# A helical minibinder on chorismate mutase

The starting design was an 82-residue helical minibinder that lay against chorismate mutase with its second and third helices. Everything said here about structure and binding comes from computed predictions, not from measurements.

Target sequence: MVINCNSIEEVRENIDRIDRQIVSLLSERGGFVKQAARFKKTADDVKAPARVEQVISKVVNLSKELGTSPKVAEAVYRAME

Starting binder: MSKMEKIALEFKKKLAEIAKNPEGAEDKGIETFTESVKKLKKVNKEEADKNPGAAALFAAVLTLLILNFLSFIGYIEQKLNQ

The site was largely hydrophobic. From binder helix 2, F33 rested on target A75, V76 and A79, and V37 on target A79. At one end of this patch, binder D27 formed a salt bridge with target K71 while I30 leaned on the same lysine. At the other, binder K41 hydrogen-bonded to the backbone of target R78 and A79.

From binder helix 3, L62 met target A79, I66 covered target V76 and M80, F69 sat on target V72 and V76, and I73 touched target V72. Binder T63 and L67 reached a separate helix, at target L26 and I22 respectively.

Each variant was made from the best design so far, the template, and compared with it. All mutations are in the binder.

## The central patch and its surroundings

I30M + F33L + L62I + I73V probably impaired binding, according to the predictions. The variant could not be placed on the target with confidence. All the new side chains were still hydrophobic, which suggests that shape mattered too, though no single mutation could be blamed.

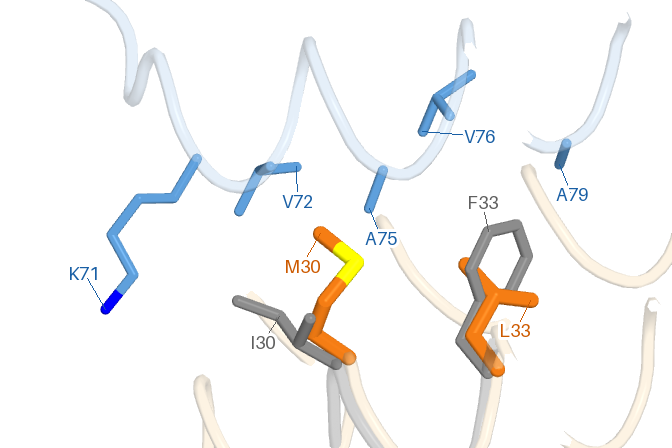
F33L and I30M laid onto the template's pose near target K71, V72, A75, V76 and A79, with old side chains gray, new ones orange and target residues blue. The close-ups each come from a single predicted structure, whose polar contacts are dashed; only those that persist from model to model count as bonds in the text.

L64E appeared beneficial to predicted binding and was carried forward. Neither the leucine nor the glutamate at this helix 3 position kept a steady contact with the target, so the interface offered no explanation for the gain.

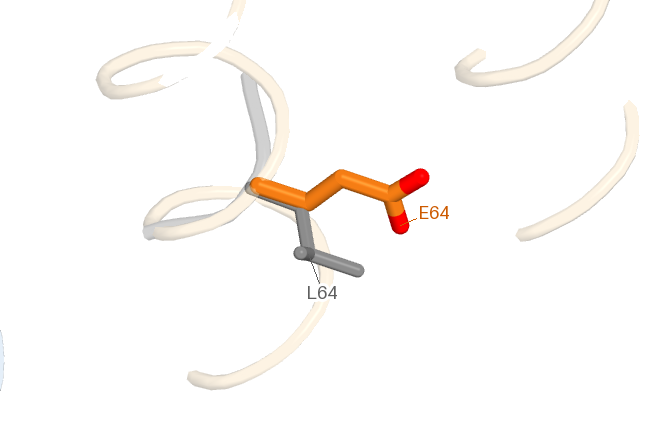
L64E, with no target residue near enough to draw.

With D27E + L62F + L70I + E77Q, the binder likely ranked below the template. Binder E27 kept the salt bridge to target K71, F62 reached target M80 as well as A79, and E26 picked up target S69 and V72. However, binder I66 lost target M80, K41 lost its bond to target R78, and position 70 lost its light touch on target V72 and V76. Binder Q77, like the glutamate, only grazed target S69. The phenylalanine may have displaced I66 rather than adding to it.

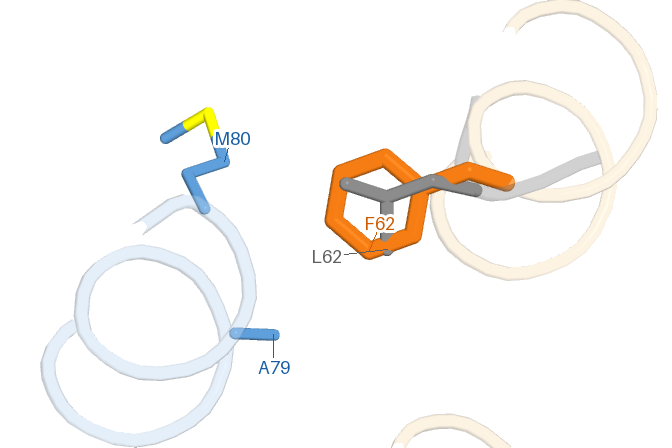
L62F beside target A79 and M80.

The D27Y + L62Y + E77D variant was predicted to be a far worse binder than the template. It had no reliable pose. Tyrosine at 27 could not supply the charge that had paired with target K71, and tyrosine at 62 brought bulk and a hydroxyl to a spot beside target A79. Either could have contributed.

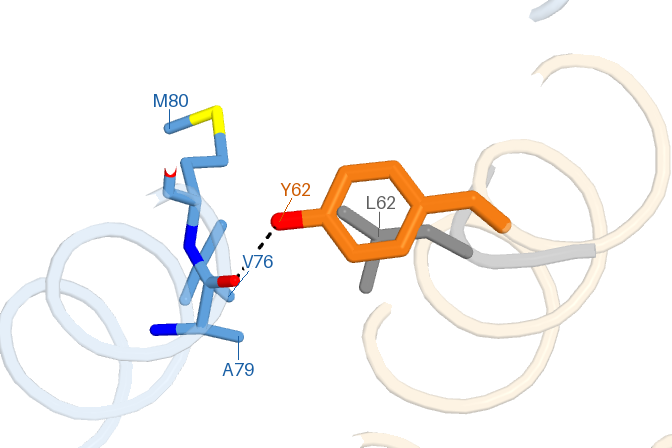
L62Y near target V76, A79 and M80.

F33W + L62M + L67M was expected to weaken binding. Binder W33 kept the phenylalanine's contacts and added a hydrogen bond to the backbone of target A75, while M67 reached target D19 as well as I22. Binder E26 and I66 also gained packing, on target V72 and L26 respectively. But M62 only brushed target A79, and binder K41 lost its bonds to the backbone of target R78 and E81. The additions apparently did not make up for loosening that end of the site.

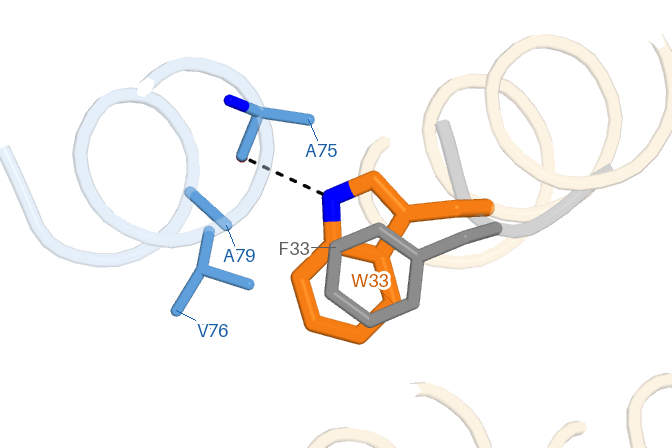
F33W against target A75, V76 and A79.

F33Y + K41M + F69I appeared severely detrimental to predicted binding. No convincing complex emerged. Methionine lacks the amino group with which binder K41 had held the backbone of target R78, A79 and E81, and both phenylalanines on the hydrophobic patch changed at the same time, so the causes could not be separated.

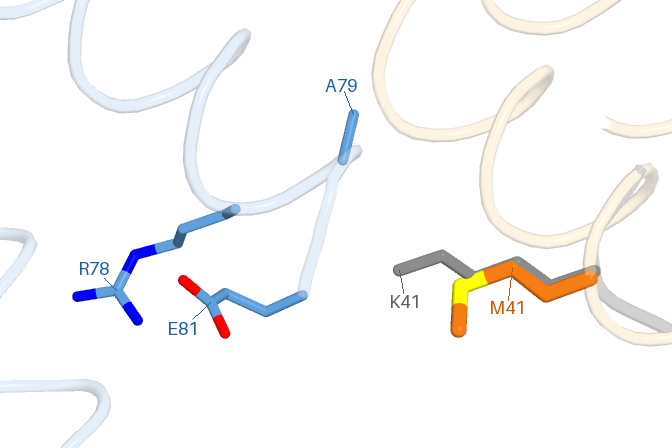
K41M laid onto the template's pose by target R78, A79 and E81.

## Helix 3 opposite target I22 and A79

With L67F, the binder likely ranked below the template. The ring kept the leucine's contact with target I22 and extended to V23, but neighbouring binder I66 came off target M80. A larger side chain here may have shifted helix 3 enough to cost packing elsewhere.

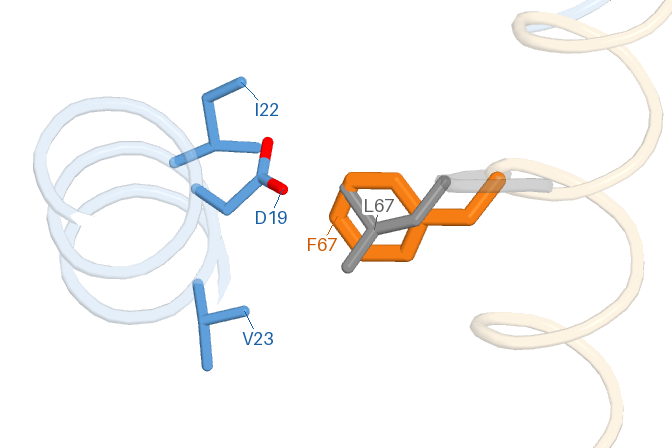
L67F facing target D19, I22 and V23.

The L67D variant was modelled as a worse binder than the template. Aspartate gave up the packing on target I22 and put a negative charge close to target D19, where repulsion would be expected. Taken with the phenylalanine, this suggested that the position suited a nonpolar side chain of moderate size.

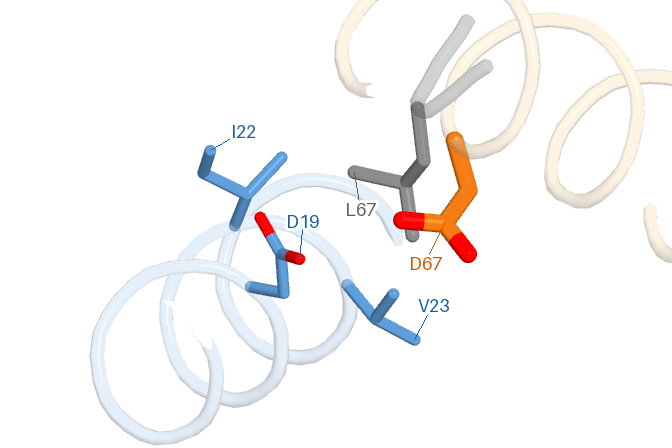
L67D near target D19, I22 and V23.

L62W + F69L + L70I + I73M was predicted to impair binding severely. The variant found no dependable pose. It added a large ring opposite target A79 while removing the one over target V72 and V76, so it may have been too full at one end of helix 3 and too hollow at the other.

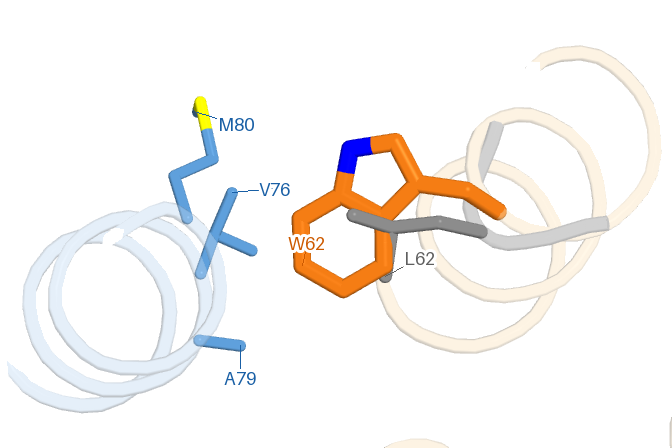
L62W near target V76, A79 and M80.

L62P appeared detrimental in the predictions. Position 62 no longer held target A79, and binder K41 lost its hydrogen bond to that residue's backbone. Proline is short and cannot donate a helical backbone hydrogen bond, so lost reach and a distorted helix 3 were both plausible.

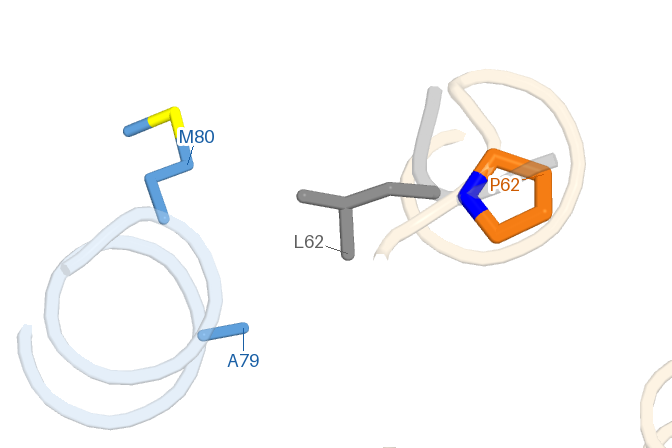
L62P beside target A79 and M80.

## Around target K71 and V72, and the outlying positions

With F11L + A59K + I73A, the binder likely ranked above the template, and this variant replaced it. Alanine at 73 still touched target V72, as isoleucine had. Around it, binder E26 gained a hydrogen bond to target S69 and packing on V72, and binder F69 extended onto target A75. The smaller residue may have let the helices settle closer, but it was not tested alone. Binder position 11 remained out of contact, and K59 came near target K34, a like-charge pairing that the variant evidently tolerated.

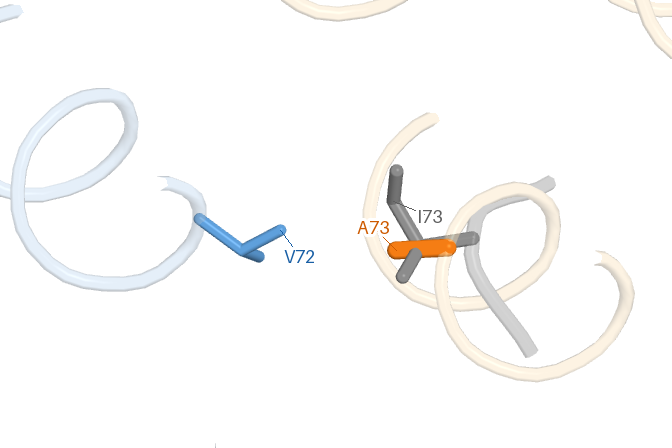
I73A against target V72.

The A55P variant was predicted to bind about as well as the template and was not kept. Position 55, early in helix 3, had no steady target contact with either residue. Proline is generally easier to accommodate near the start of a helix, which may explain the contrast with position 62.

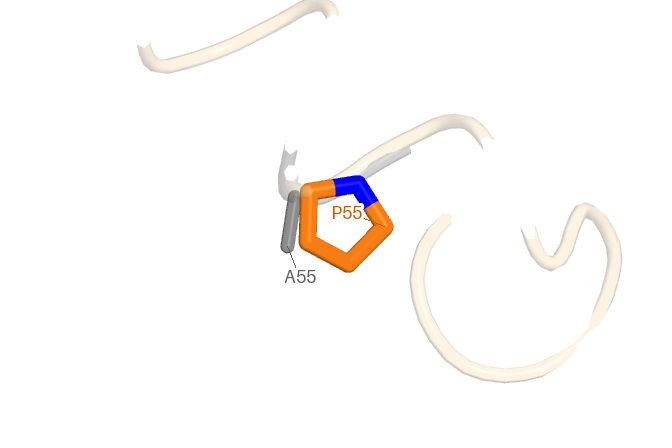
A55P, with no target residue within drawing range.

E10D + K13A + K38A made little or no difference to computed binding, and the template stayed. None of these positions in helices 1 and 2 engaged the target steadily before or after, consistent with their charges contributing little to the interface.

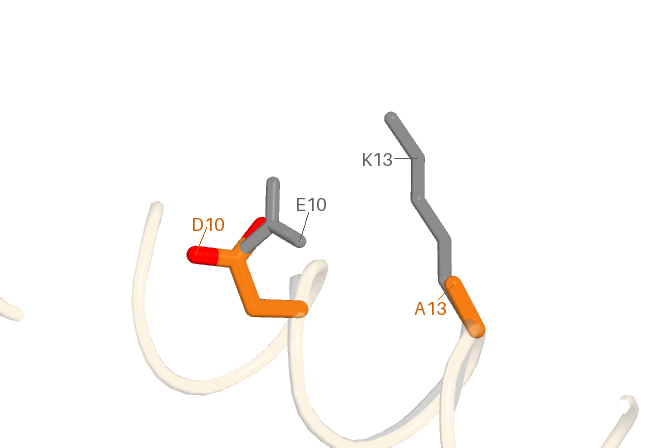
E10D and K13A, with no target residue close enough to show.

I30L appeared detrimental to modelled binding. Leucine still lay against target K71, and binder T63 regained target L26, but the salt bridge from binder D27 to target K71 disappeared. Binder E26 also slipped off target V72, and F69 off target A75. Since leucine and isoleucine differ only in branching, the shape of I30 seemed to help hold this corner together.

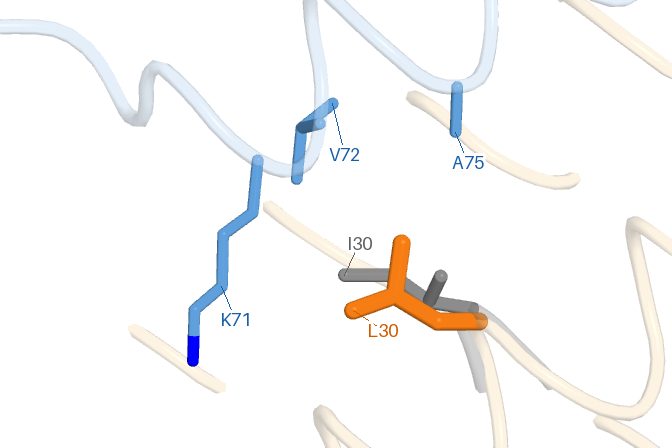
I30L beside target K71, V72 and A75.

## The face over target V76

With I66T + L67M + F69Y + L70S, the binder likely ranked far below the template. Its position on the target was uncertain. Binder I66, F69 and L70 had all rested on target V76, and each replacement carried a hydroxyl. Burying those groups against a valine, which offers them no side-chain partner, would be costly.

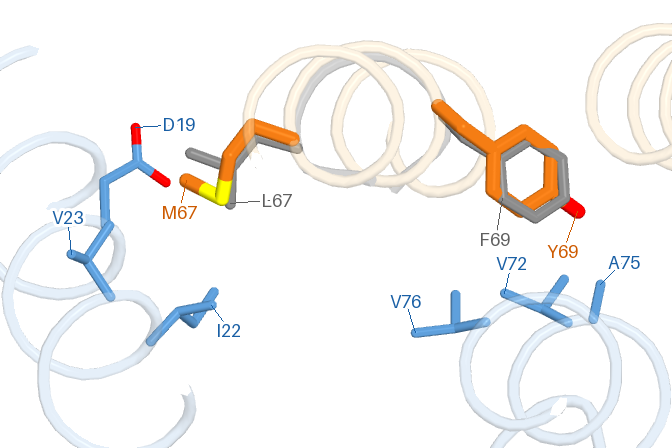
F69Y and L67M with target D19, I22, V23, V72, A75 and V76.

The F33M + L67K + F69H + L70Q variant was computed to be a much worse binder than the template. It too lacked a trustworthy pose. Both phenylalanines were gone, and charged or polar groups replaced the side chains that had covered target I22, V72 and V76. The combined loss of hydrophobic surface was the likely cause.

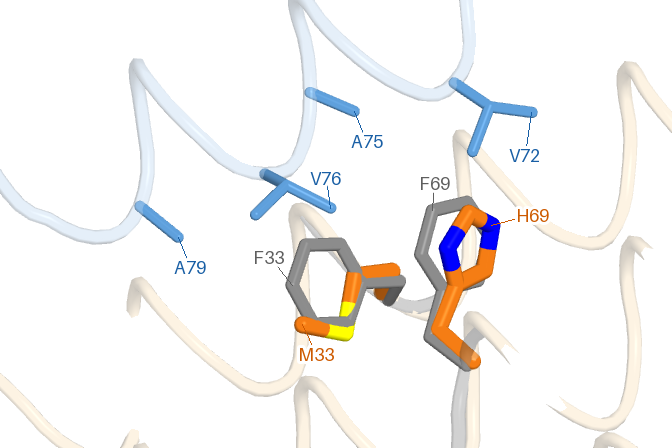
F69H and F33M laid onto the template's pose over target V72, A75, V76 and A79.

## The edges of the site

N51D + F58Y + Y75S + E77P was predicted to improve binding, and the variant became the template. Binder Y58 just reached target A79, where the phenylalanine had made no steady contact, while P77 gave up the glutamate's faint contact with target G67. Binder positions 51 and 75 had no steady contact before or after. Such small changes did not explain the gain or single out a mutation.

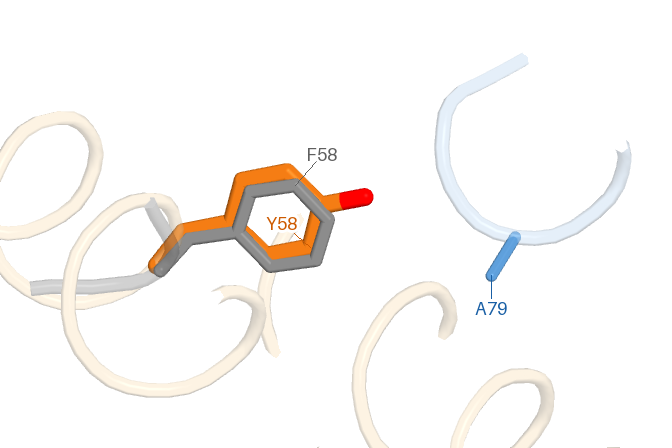
F58Y next to target A79.

A73P appeared unfavorable for predicted binding. Position 73 lost target V72, and binder F69 lost target A75, while binder S75 moved onto target V72 and P77 onto target T68. Proline may have bent the end of helix 3, trading established packing for less useful contacts.

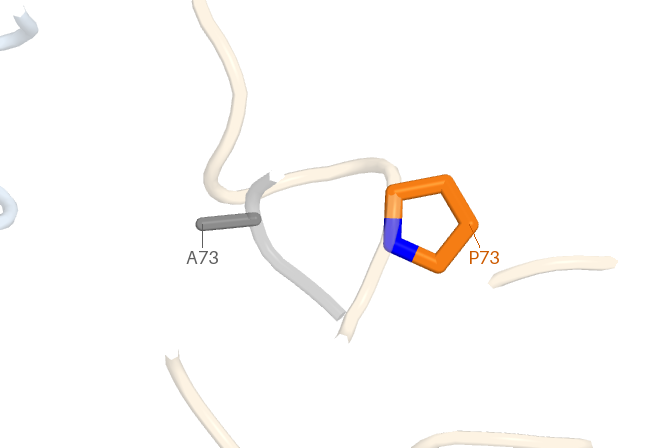
A73P with the template laid onto the new pose and no target residue near enough to draw.

With I30E, the binder likely ranked far below the template. Glutamate still lay against target K71, but no salt bridge between them appeared despite their opposite charges. As with leucine, touching the lysine was not enough. The position seemed to need isoleucine's shape, and a charge in its place was probably an added burden.

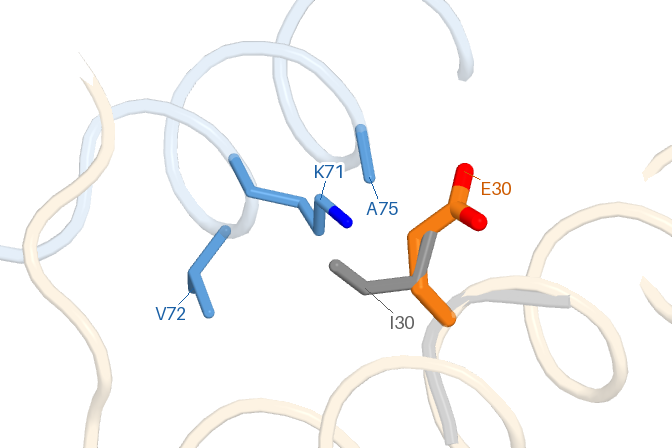
I30E near target K71, V72 and A75.

## What the target wants from a binder

The best design carried F11L + N51D + F58Y + A59K + L64E + I73A + Y75S + E77P. It was predicted to bind far better than the starting design, with a confidently modelled interface.

Final binder: MSKMEKIALELKKKLAEIAKNPEGAEDKGIETFTESVKKLKKVNKEEADKDPGAAALYKAVLTELILNFLSFAGSIPQKLNQ

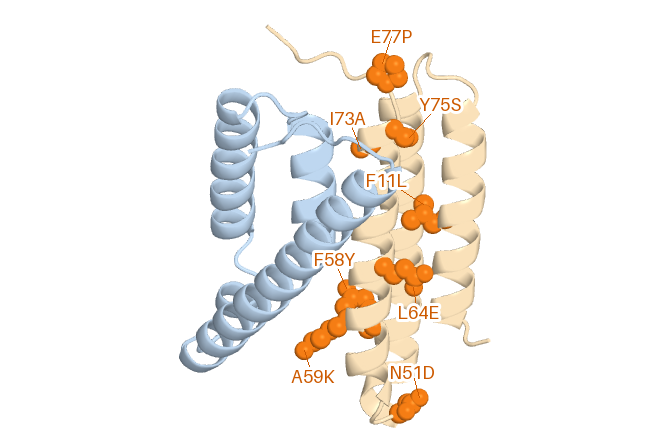
The final complex, with the target pale blue, the binder pale orange and side chains that differ from the start as orange spheres.

The predictions favored a closely fitted hydrophobic face over target V72, A75, V76, A79 and M80, supplied by binder F33, V37, I66 and F69. Every variant that replaced either phenylalanine fared worse, though always alongside other mutations. Single mutations gave firmer support for isoleucine at binder position 30 against target K71, leucine at 67 against target I22, and alanine over proline at 73 against target V72.

Polar contacts belonged at the rim: binder D27 paired with target K71, E26 bonded to target S69, and K41 held the backbone of target A79 and E81. Beyond these, binder L80 rested on target G67 and T68.

The predictions argued against polar groups over target V76, an acid near target D19, a bulky ring at binder position 67 and proline well inside helix 3. Added contacts often came at the expense of existing ones. The favored variants left the central hydrophobic residues intact and changed those around them, including positions that made no steady contact with the target.